# Minibinder variants against a Bacteroides UpxY family antiterminator

The starting design is a helical, 72-residue minibinder with no reliably predicted position on its target, a UpxY family transcription antiterminator from Bacteroides. All structures and binding outcomes here are computed from modelled interfaces, not measured.

Target sequence: MYWYAARTRANQEISVRESLQRLEVIHFLPTRFVTRVYSDRRKRVEVPVISSLIFVKCTKQEAFDLVKNYSLKLSYIKDFLTGSLLVVPDHQMENFMMAMQTSSEFVQQCDEILAKGDRVRVIKGDFTGFEGEMIRLDGKTHVILRIPQIVTISIKIPRSHLQKIAPARVENTCKTKTL

Starting design: MTDEEALKFIERVLGIPIEDIIKIISLGDLEVYLQFLKLGKKNLSDDDYYDFVVTLEDLFAKKYKEYKEKNQ

Folding the sequences together gives this model.
Amino acid sequence: MYWYAARTRANQEISVRESLQRLEVIHFLPTRFVTRVYSDRRKRVEVPVISSLIFVKCTKQEAFDLVKNYSLKLSYIKDFLTGSLLVVPDHQMENFMMAMQTSSEFVQQCDEILAKGDRVRVIKGDFTGFEGEMIRLDGKTHVILRIPQIVTISIKIPRSHLQKIAPARVENTCKTKTL
Amino acid sequence: MTDEEALKFIERVLGIPIEDIIKIISLGDLEVYLQFLKLGKKNLSDDDYYDFVVTLEDLFAKKYKEYKEKNQ
């Protein structure tokens, strides 16, 4: 069984998650609650943190069946090197799930090109135990998680909460990230 | 959608000639690819964005594979 990443249409992320739950398929859709104001009341609404992105853990055959046999509106992301379904390594998924489940307000999708930073571990606060790359953006310290080809996220974490575990190590060749 | 229609759609959304898009894709620059997704999200309706993303993902995988095979 492997983690696959898939796209959904906008506003279908939660309905796809509910279908996956009924089919008893292991999945992850990061969400947060926002307050929406009606004319006479307020309502908390669950919305995706990252639009149009959902993850499923299954066999390759199950991934295919979800679209073909169960008509789930998923489009799997393909690996550029093979043309096959992209597999997200378990350690990247574990870090991503921890980041998204711990706090929604400090986590941002980052689409900017970033230099590599030192490897750090979070030793204090809500993200304790998280590991990633330390980078400074606009005078603030951030920890970066990369899922290659899919998403880069940044987490605003005070520098005092970080412990350096390795200096940045960069090969000057273009290749996939293996961490 | 035909392959020609897909290429014109991507060219229109990104505002970049298809030859330049293919060159960027062929270099395999994943950070630039993510910026293409951001441009599509900003500029398209939700339904058009889905079609754009799926189309771009398929094109990128195909052209990147072709580039790697030719330059090994």
């Amino acid at each position: 069984m492997y983690w696959y990443a898939a796209r959904t249409r906008a506003n279908q992320e939660i309905s796809v998650r509910e279908s996956l739950q009924r089919l008893e398929v292991i999945h992850f859709l990061p969400t947060r609650f926002v307050t929406r104001v009606y004319s006479d009341r307020r309502k908390r609404v669950e919305v995706p943190v990252i639009s149009s992105l959902i993850f499923v853990k299954c066999t390759k055959q199950e991934a295919f069946d979800l679209v073909k046999n169960y008509s789930l509106k998923l489009s799997y992301i393909k690996d550029f090197l093979t043309g096959s379904l992209l597999v997200v390594p378990d350690h990247q998924m574990e870090n991503f799930m921890m980041a998204m489940q711990t706090s929604s307000e400090f986590v941002q999708q980052c689409d900017e090109i970033l230099a590599k930073g030192d490897r750090v571990r979070v030793i204090k606060g809500d993200f304790t135990g998280f590991e990633g790359e330390m980078i400074r953006l606009d005078g603030k310290t951030h920890v970066i998680l990369r899922i290659p080809q899919i998403v880069t996220i940044s987490i605003k974490i005070p520098r005092s909460h970080l412990q350096k575990i390795a200096p940045a190590r960069v090969e000057n060749t273009c290749k996939t990230k293996t961490l | 959608m035909t392959d020609e229609e897909a290429l014109k759609f991507i060219e229109r959304v990104l505002g970049i000639p298809i030859e330049d898009i293919i060159k960027i894709i062929s270099l395999g620059d994943l950070e630039v690819y993510l910026q293409f997704l951001k441009l599509g999200k900003k500029n398209l309706s939700d339904d058009d964005y889905y079609d754009f993303v799926v189309t771009l993902e398929d094109l990128f995988a195909k052209k990147y594979k072709e580039y790697k095979e030719k330059n090994q």

Each variant is made from the baseline, the best design so far, and compared with it. All edits are to the binder.

## 1. Y33T

The Y33T variant is predicted to associate less readily than the baseline. An aromatic ring in helix 3 gives way to a small, branched side chain, but neither design docks clearly enough to reveal a lost contact.

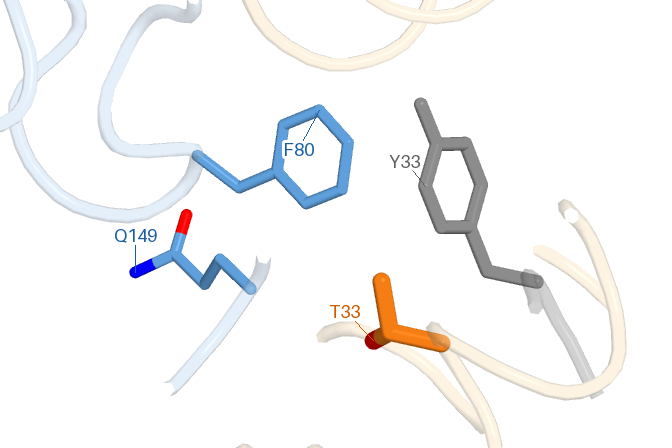
Y33T near target F80 and Q149, with the old side chain gray, the new one orange and target residues blue. Dashes in these pictures mark polar contacts in a single prediction; the text follows the consensus of the predictions, so the two can differ.

## 2. E31I and L37Y

Computationally, the binder carrying E31I and L37Y binds less favorably than the baseline. Helix 3 loses a negative charge and gains a ring. With placement uncertain, contacts cannot explain the loss.

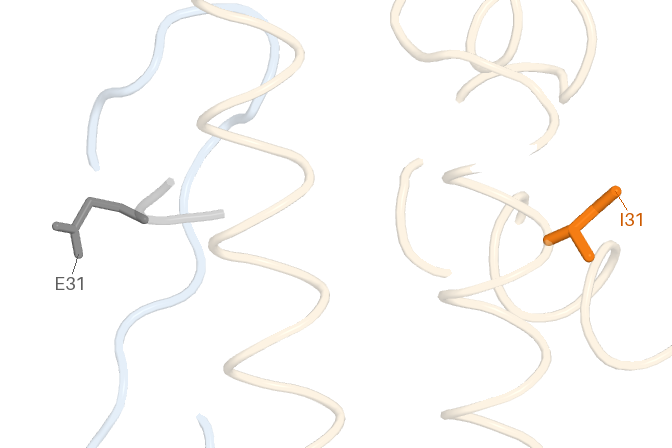
E31I, with the old binder laid onto the new pose and no target residue close enough to draw.

## 3. Y50H and V53Q

Introduced into the baseline, Y50H and V53Q produce a predicted loss in binding. Both make helix 4 more polar and may remove useful packing surface, although no dependable interface confirms this.

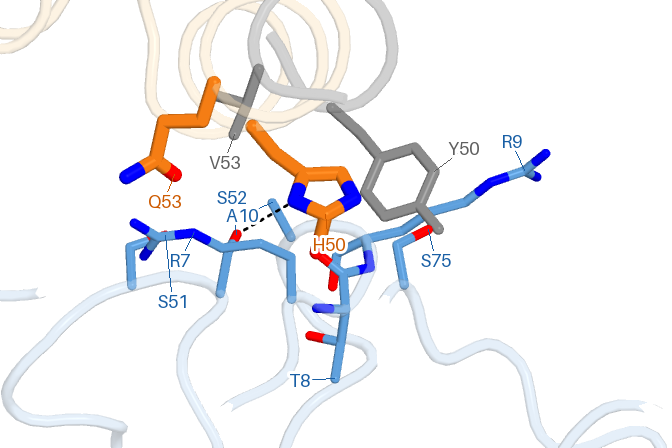
Y50H and V53Q with target R7 to A10, S51, S52 and S75.

## 4. Y49W and D51S

For Y49W with D51S, the computed verdict is a loss. The edits enlarge a ring and remove a carboxylate in helix 4. The binder remains unsettled, and their effects cannot be separated.

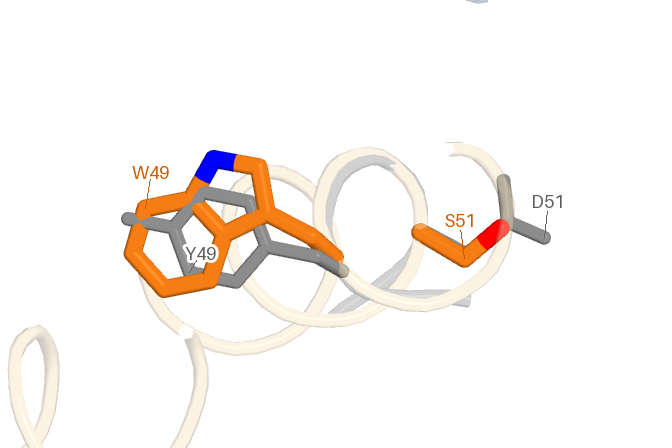
Y49W and D51S, with the old binder overlaid on the new pose and no target residue nearby.

## 5. E31K and K41S

E31K with K41S likely disfavors complex formation, according to the model. One charge in helix 3 is reversed and another removed, but neither position has an identifiable target partner before or after.

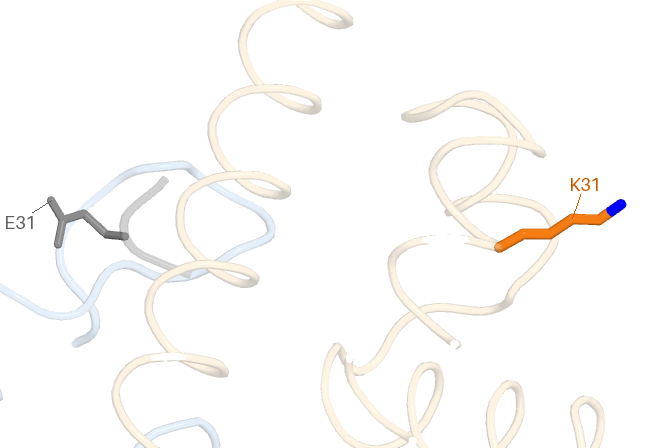
E31K, with the old binder laid onto the new pose and no target residue in range.

## 6. E31V

The E31V variant is expected to associate less readily than the baseline, again without a defined pose. This edit isolates position 31 and suggests that its glutamate is useful, consistent with the variants carrying isoleucine or lysine there.

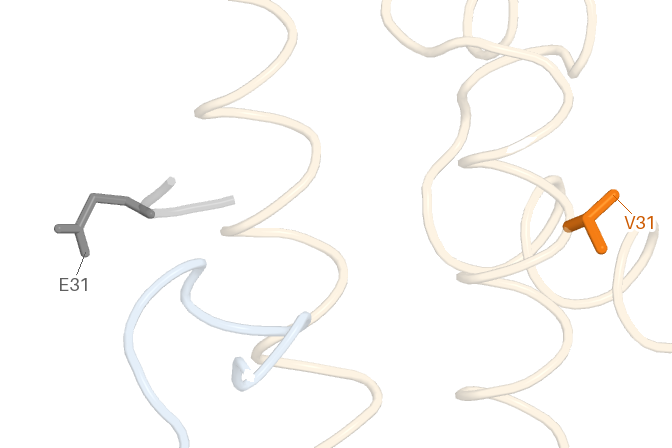
E31V, with the old binder superposed on the new pose and no target residue nearby.

## 7. A61D

Computationally, the binder carrying A61D compares unfavorably with the baseline. Aspartate adds charge to helix 4 and generally supports helices less well than alanine. Either could matter, but no trustworthy contacts distinguish them.

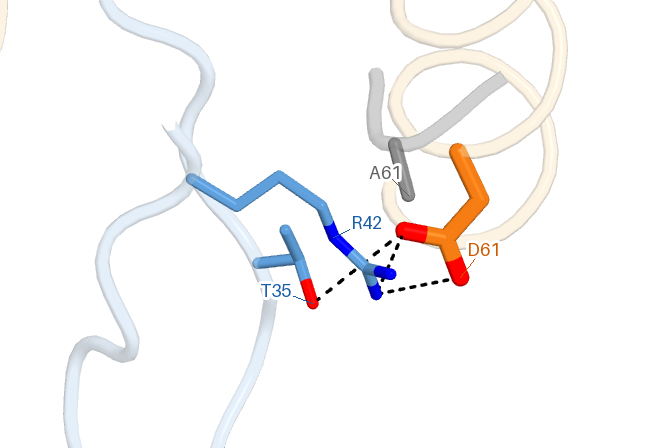
A61D with target T35 and R42, the old binder laid onto the new pose.

## 8. L34F and Y64E

Introducing L34F and Y64E lowers predicted binding. Helix 3 gains a bulky ring while helix 4 trades one for an acid. Docking stays ambiguous, leaving the cause open.

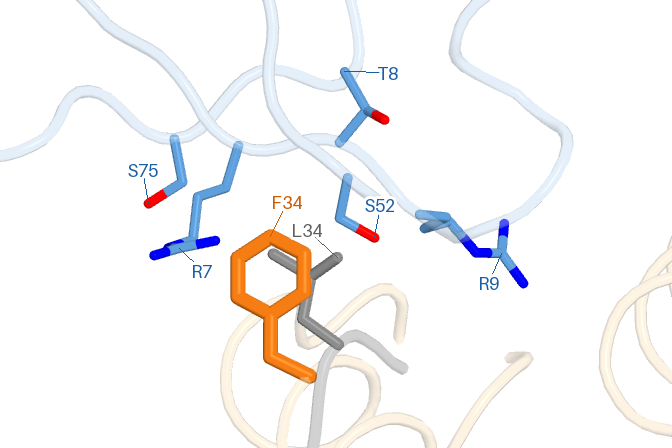
L34F with target R7 to R9, S52 and S75, the old binder overlaid on the new pose.

## 9. Y50Q and V53W

Y50Q and V53W together return a predicted loss, with no settled pose. This is the second unfavorable variant to remove binder Y50 from helix 4, though both also change position 53.

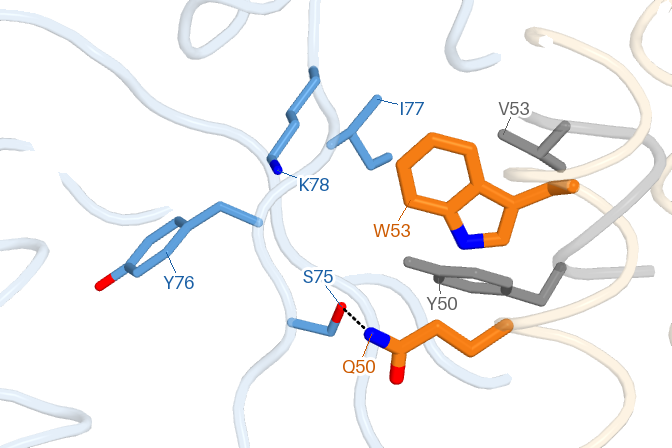
Y50Q and V53W with target S75 to K78, the old binder laid onto the new pose.

## 10. D46L and K65F

D46L with K65F is predicted to leave complex formation essentially unaffected. The model can now place the binder: in helix 4, L46 rests against target A10, while F65 finds no consistent partner. The small nonpolar contact comes with no net advantage, so the starting design remains the baseline.

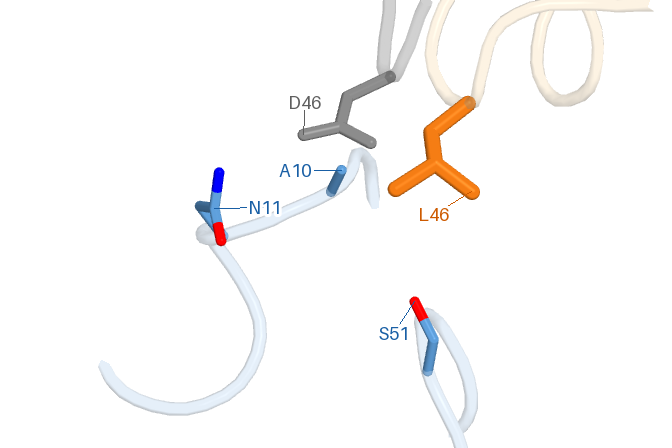
D46L with target A10, N11 and S51.

## 11. Y33R

The Y33R variant is predicted to associate less readily than the baseline. Neither has reliable contacts, but since both small threonine and long, charged arginine fare worse than tyrosine, position 33 may need an aromatic ring.

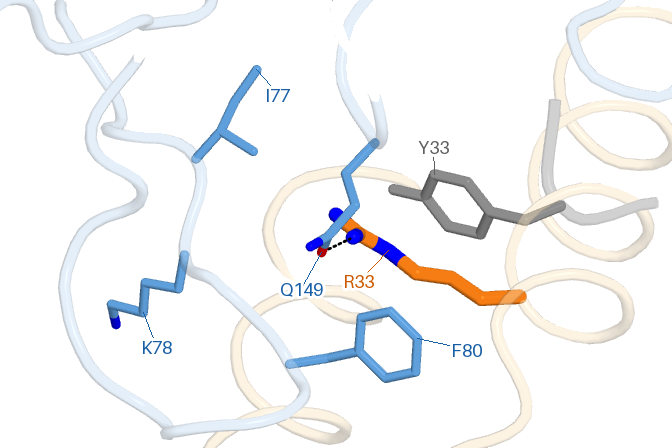
Y33R with target I77, K78, F80 and Q149.

## 12. Y33G and D46F

Computationally, the binder carrying Y33G and D46F binds less well than the baseline, and its placement is unresolved. Glycine removes the ring at position 33 and may loosen helix 3. That fits the earlier edits there, though D46F could contribute.

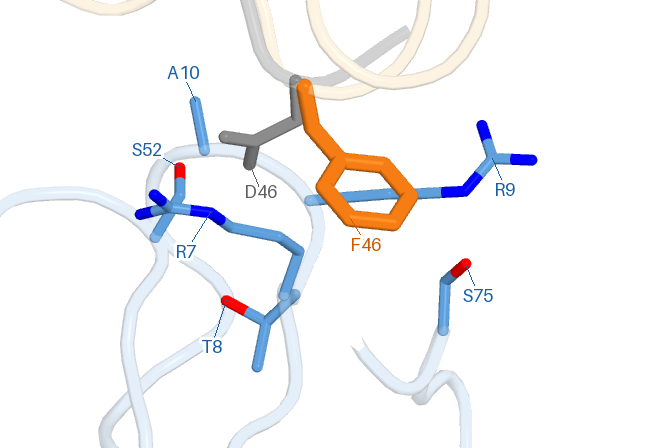
D46F with target R7 to A10, S52 and S75, the old binder superposed on the new pose.

## 13. L34P and E57A

Added to the baseline, L34P and E57A produce a loss in modelled binding. Proline within helix 3 would be expected to interrupt backbone hydrogen bonding. With no clear interface, however, the acid removed from helix 4 cannot be ruled out as a cause.

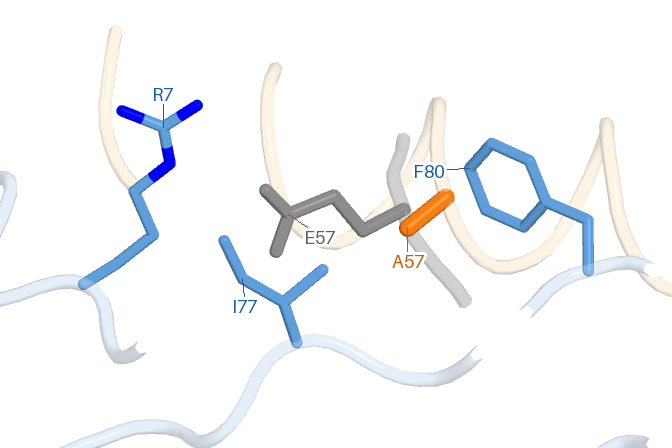
E57A with target R7, I77 and F80.

## 14. L30P and A61V

For L30P with A61V, the computed verdict is a large gain. Unlike the baseline, this variant adopts a defined pose. Binder P30 in helix 3 lies against target loop residues F80, P148 and Q149, and binder V61 in helix 4 also meets F80.

Two compact, nonpolar side chains thus approach the same target ring from different helices, which plausibly anchors the binder. Proline is often tolerated near the start of a helix, which may explain why it fits here. Neither edit is tested alone, so the gain belongs to the pair. Both enter the baseline.

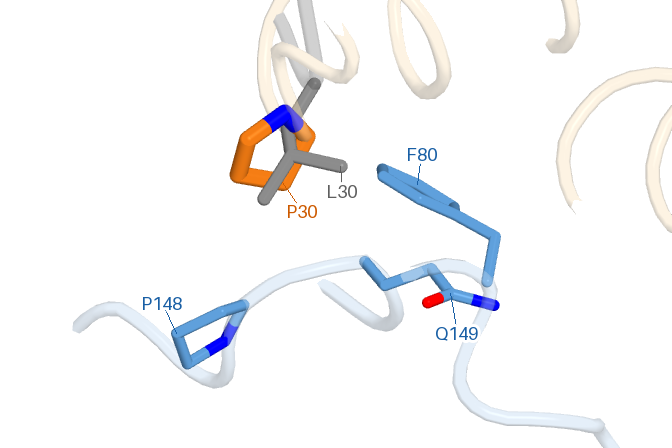
L30P with target F80, P148 and Q149.

## 15. L34V and K38Y

L34V with K38Y is predicted to favor complex formation by a wide margin. Both helix 3 positions keep their partners: V34, like the leucine, touches target Q149 and the strand residues I150 and V151, while Y38 takes over the lysine's contact with target D111.

The differences appear nearby. Binder Q35 gains a hydrogen bond to the backbone of target C110 and packing against D111, and binder E31 leaves target I113 for R146. The shorter valine and the broad tyrosine ring may let the helix seat more snugly, although their separate contributions are unknown. Both edits are carried forward.

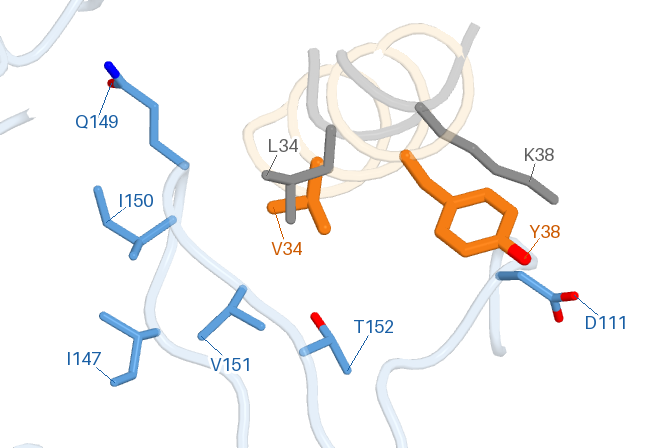
L34V and K38Y with target D111, I147 and Q149 to T152.

## 16. Y38N and Y50Q

The variant with Y38N and Y50Q is expected to associate far less readily than the baseline. Beforehand, binder Y38 contacts target D111, and binder Y50 lies along target R7, T8 and R9. With smaller amides at both positions, the binder can no longer be placed reliably. Losing broad packing surfaces on two helices at once probably explains this, and neither edit is kept.

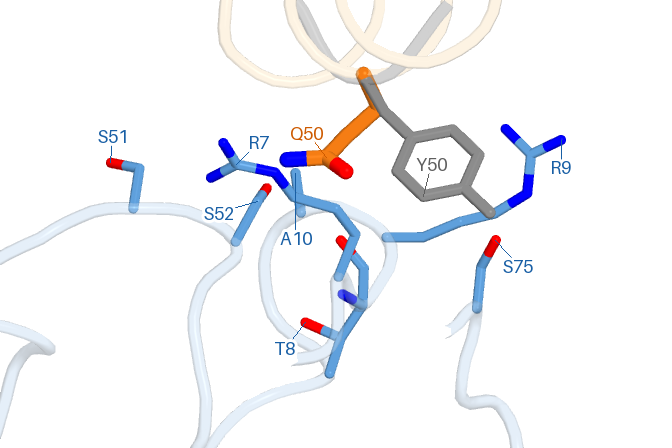
Y50Q with target R7 to A10, S51, S52 and S75, the variant laid onto the earlier design's pose.

## 17. E57N

Computationally, the binder carrying E57N binds more favorably than the baseline. In helix 4, the glutamate touches target I77 and K78 and hydrogen bonds to the K78 backbone. Asparagine keeps both interactions with K78 but drops the I77 contact, so the contacts alone do not explain the gain. A short, neutral amide may cost less to withdraw from water than a carboxylate while still pairing with the backbone. E57N joins the baseline.

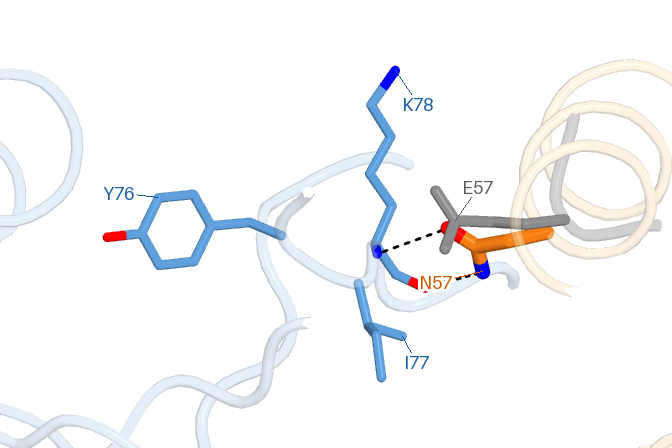
E57N with target Y76, I77 and K78.

## 18. Y50F and V53A

Introduced into the baseline, Y50F and V53A produce no net change in predicted binding. Binder F50 retains the tyrosine's contacts with target R7, T8, R9 and S75, and binder A53 reaches R7 as valine does. Unless the edits offset each other, the ring at position 50 appears to matter more than its hydroxyl. The baseline is unchanged.

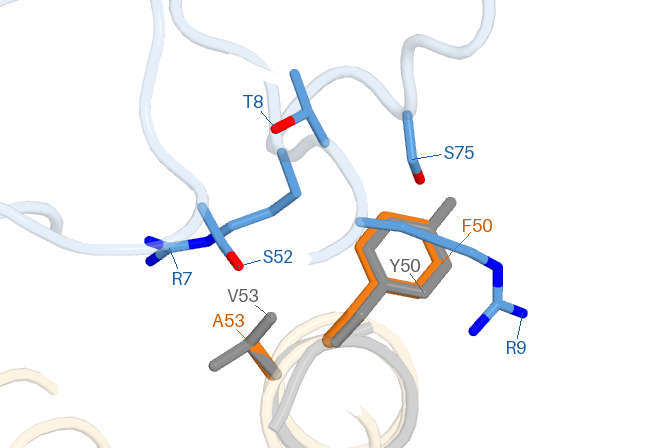
Y50F and V53A with target R7 to R9, S52 and S75.

## The best design and what the target wants

The best design is variant 17, which carries L30P, L34V, K38Y, E57N and A61V. Its interface is modelled with confidence, and its predicted binding is far better than that of the start.

Final sequence: MTDEEALKFIERVLGIPIEDIIKIISLGDPEVYVQFLYLGKKNLSDDDYYDFVVTLNDLFVKKYKEYKEKNQ

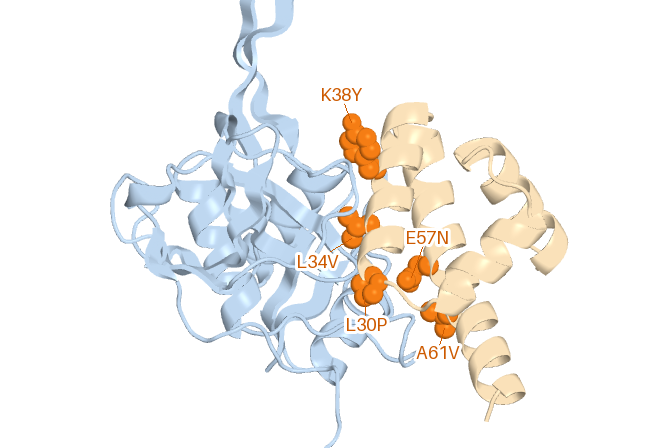
The final complex, with the target pale blue, the binder pale orange and side chains that differ from the start as orange spheres.

The predictions favor a binder that surrounds target F80 with nonpolar and aromatic side chains, here Y33, F60, V61 and Y64. Alongside these, compact binder residues P30 and V34 cover the target stretch from P148 to V151. Rings also appear to suit binder position 38, against target D111, and position 50, where tyrosine or phenylalanine lies along the target's R7 to R9 loop. A small side chain seems sufficient at binder position 53.

The favored polar residues have specific partners. Binder E31 forms a salt bridge with target R146 and a hydrogen bond with T152, binder D51 pairs with target R9, and binder K41 hydrogen bonds to target S51, which binder Y49 also touches. Neutral amides engage the target backbone, Q35 at C110 and E112, and N57 at K78.

The predictions argue most strongly against exchanging both rings at binder positions 38 and 50 for amides. They also disfavor threonine or arginine at 33, valine at 31 and aspartate at 61, although those comparisons come from designs without a settled pose.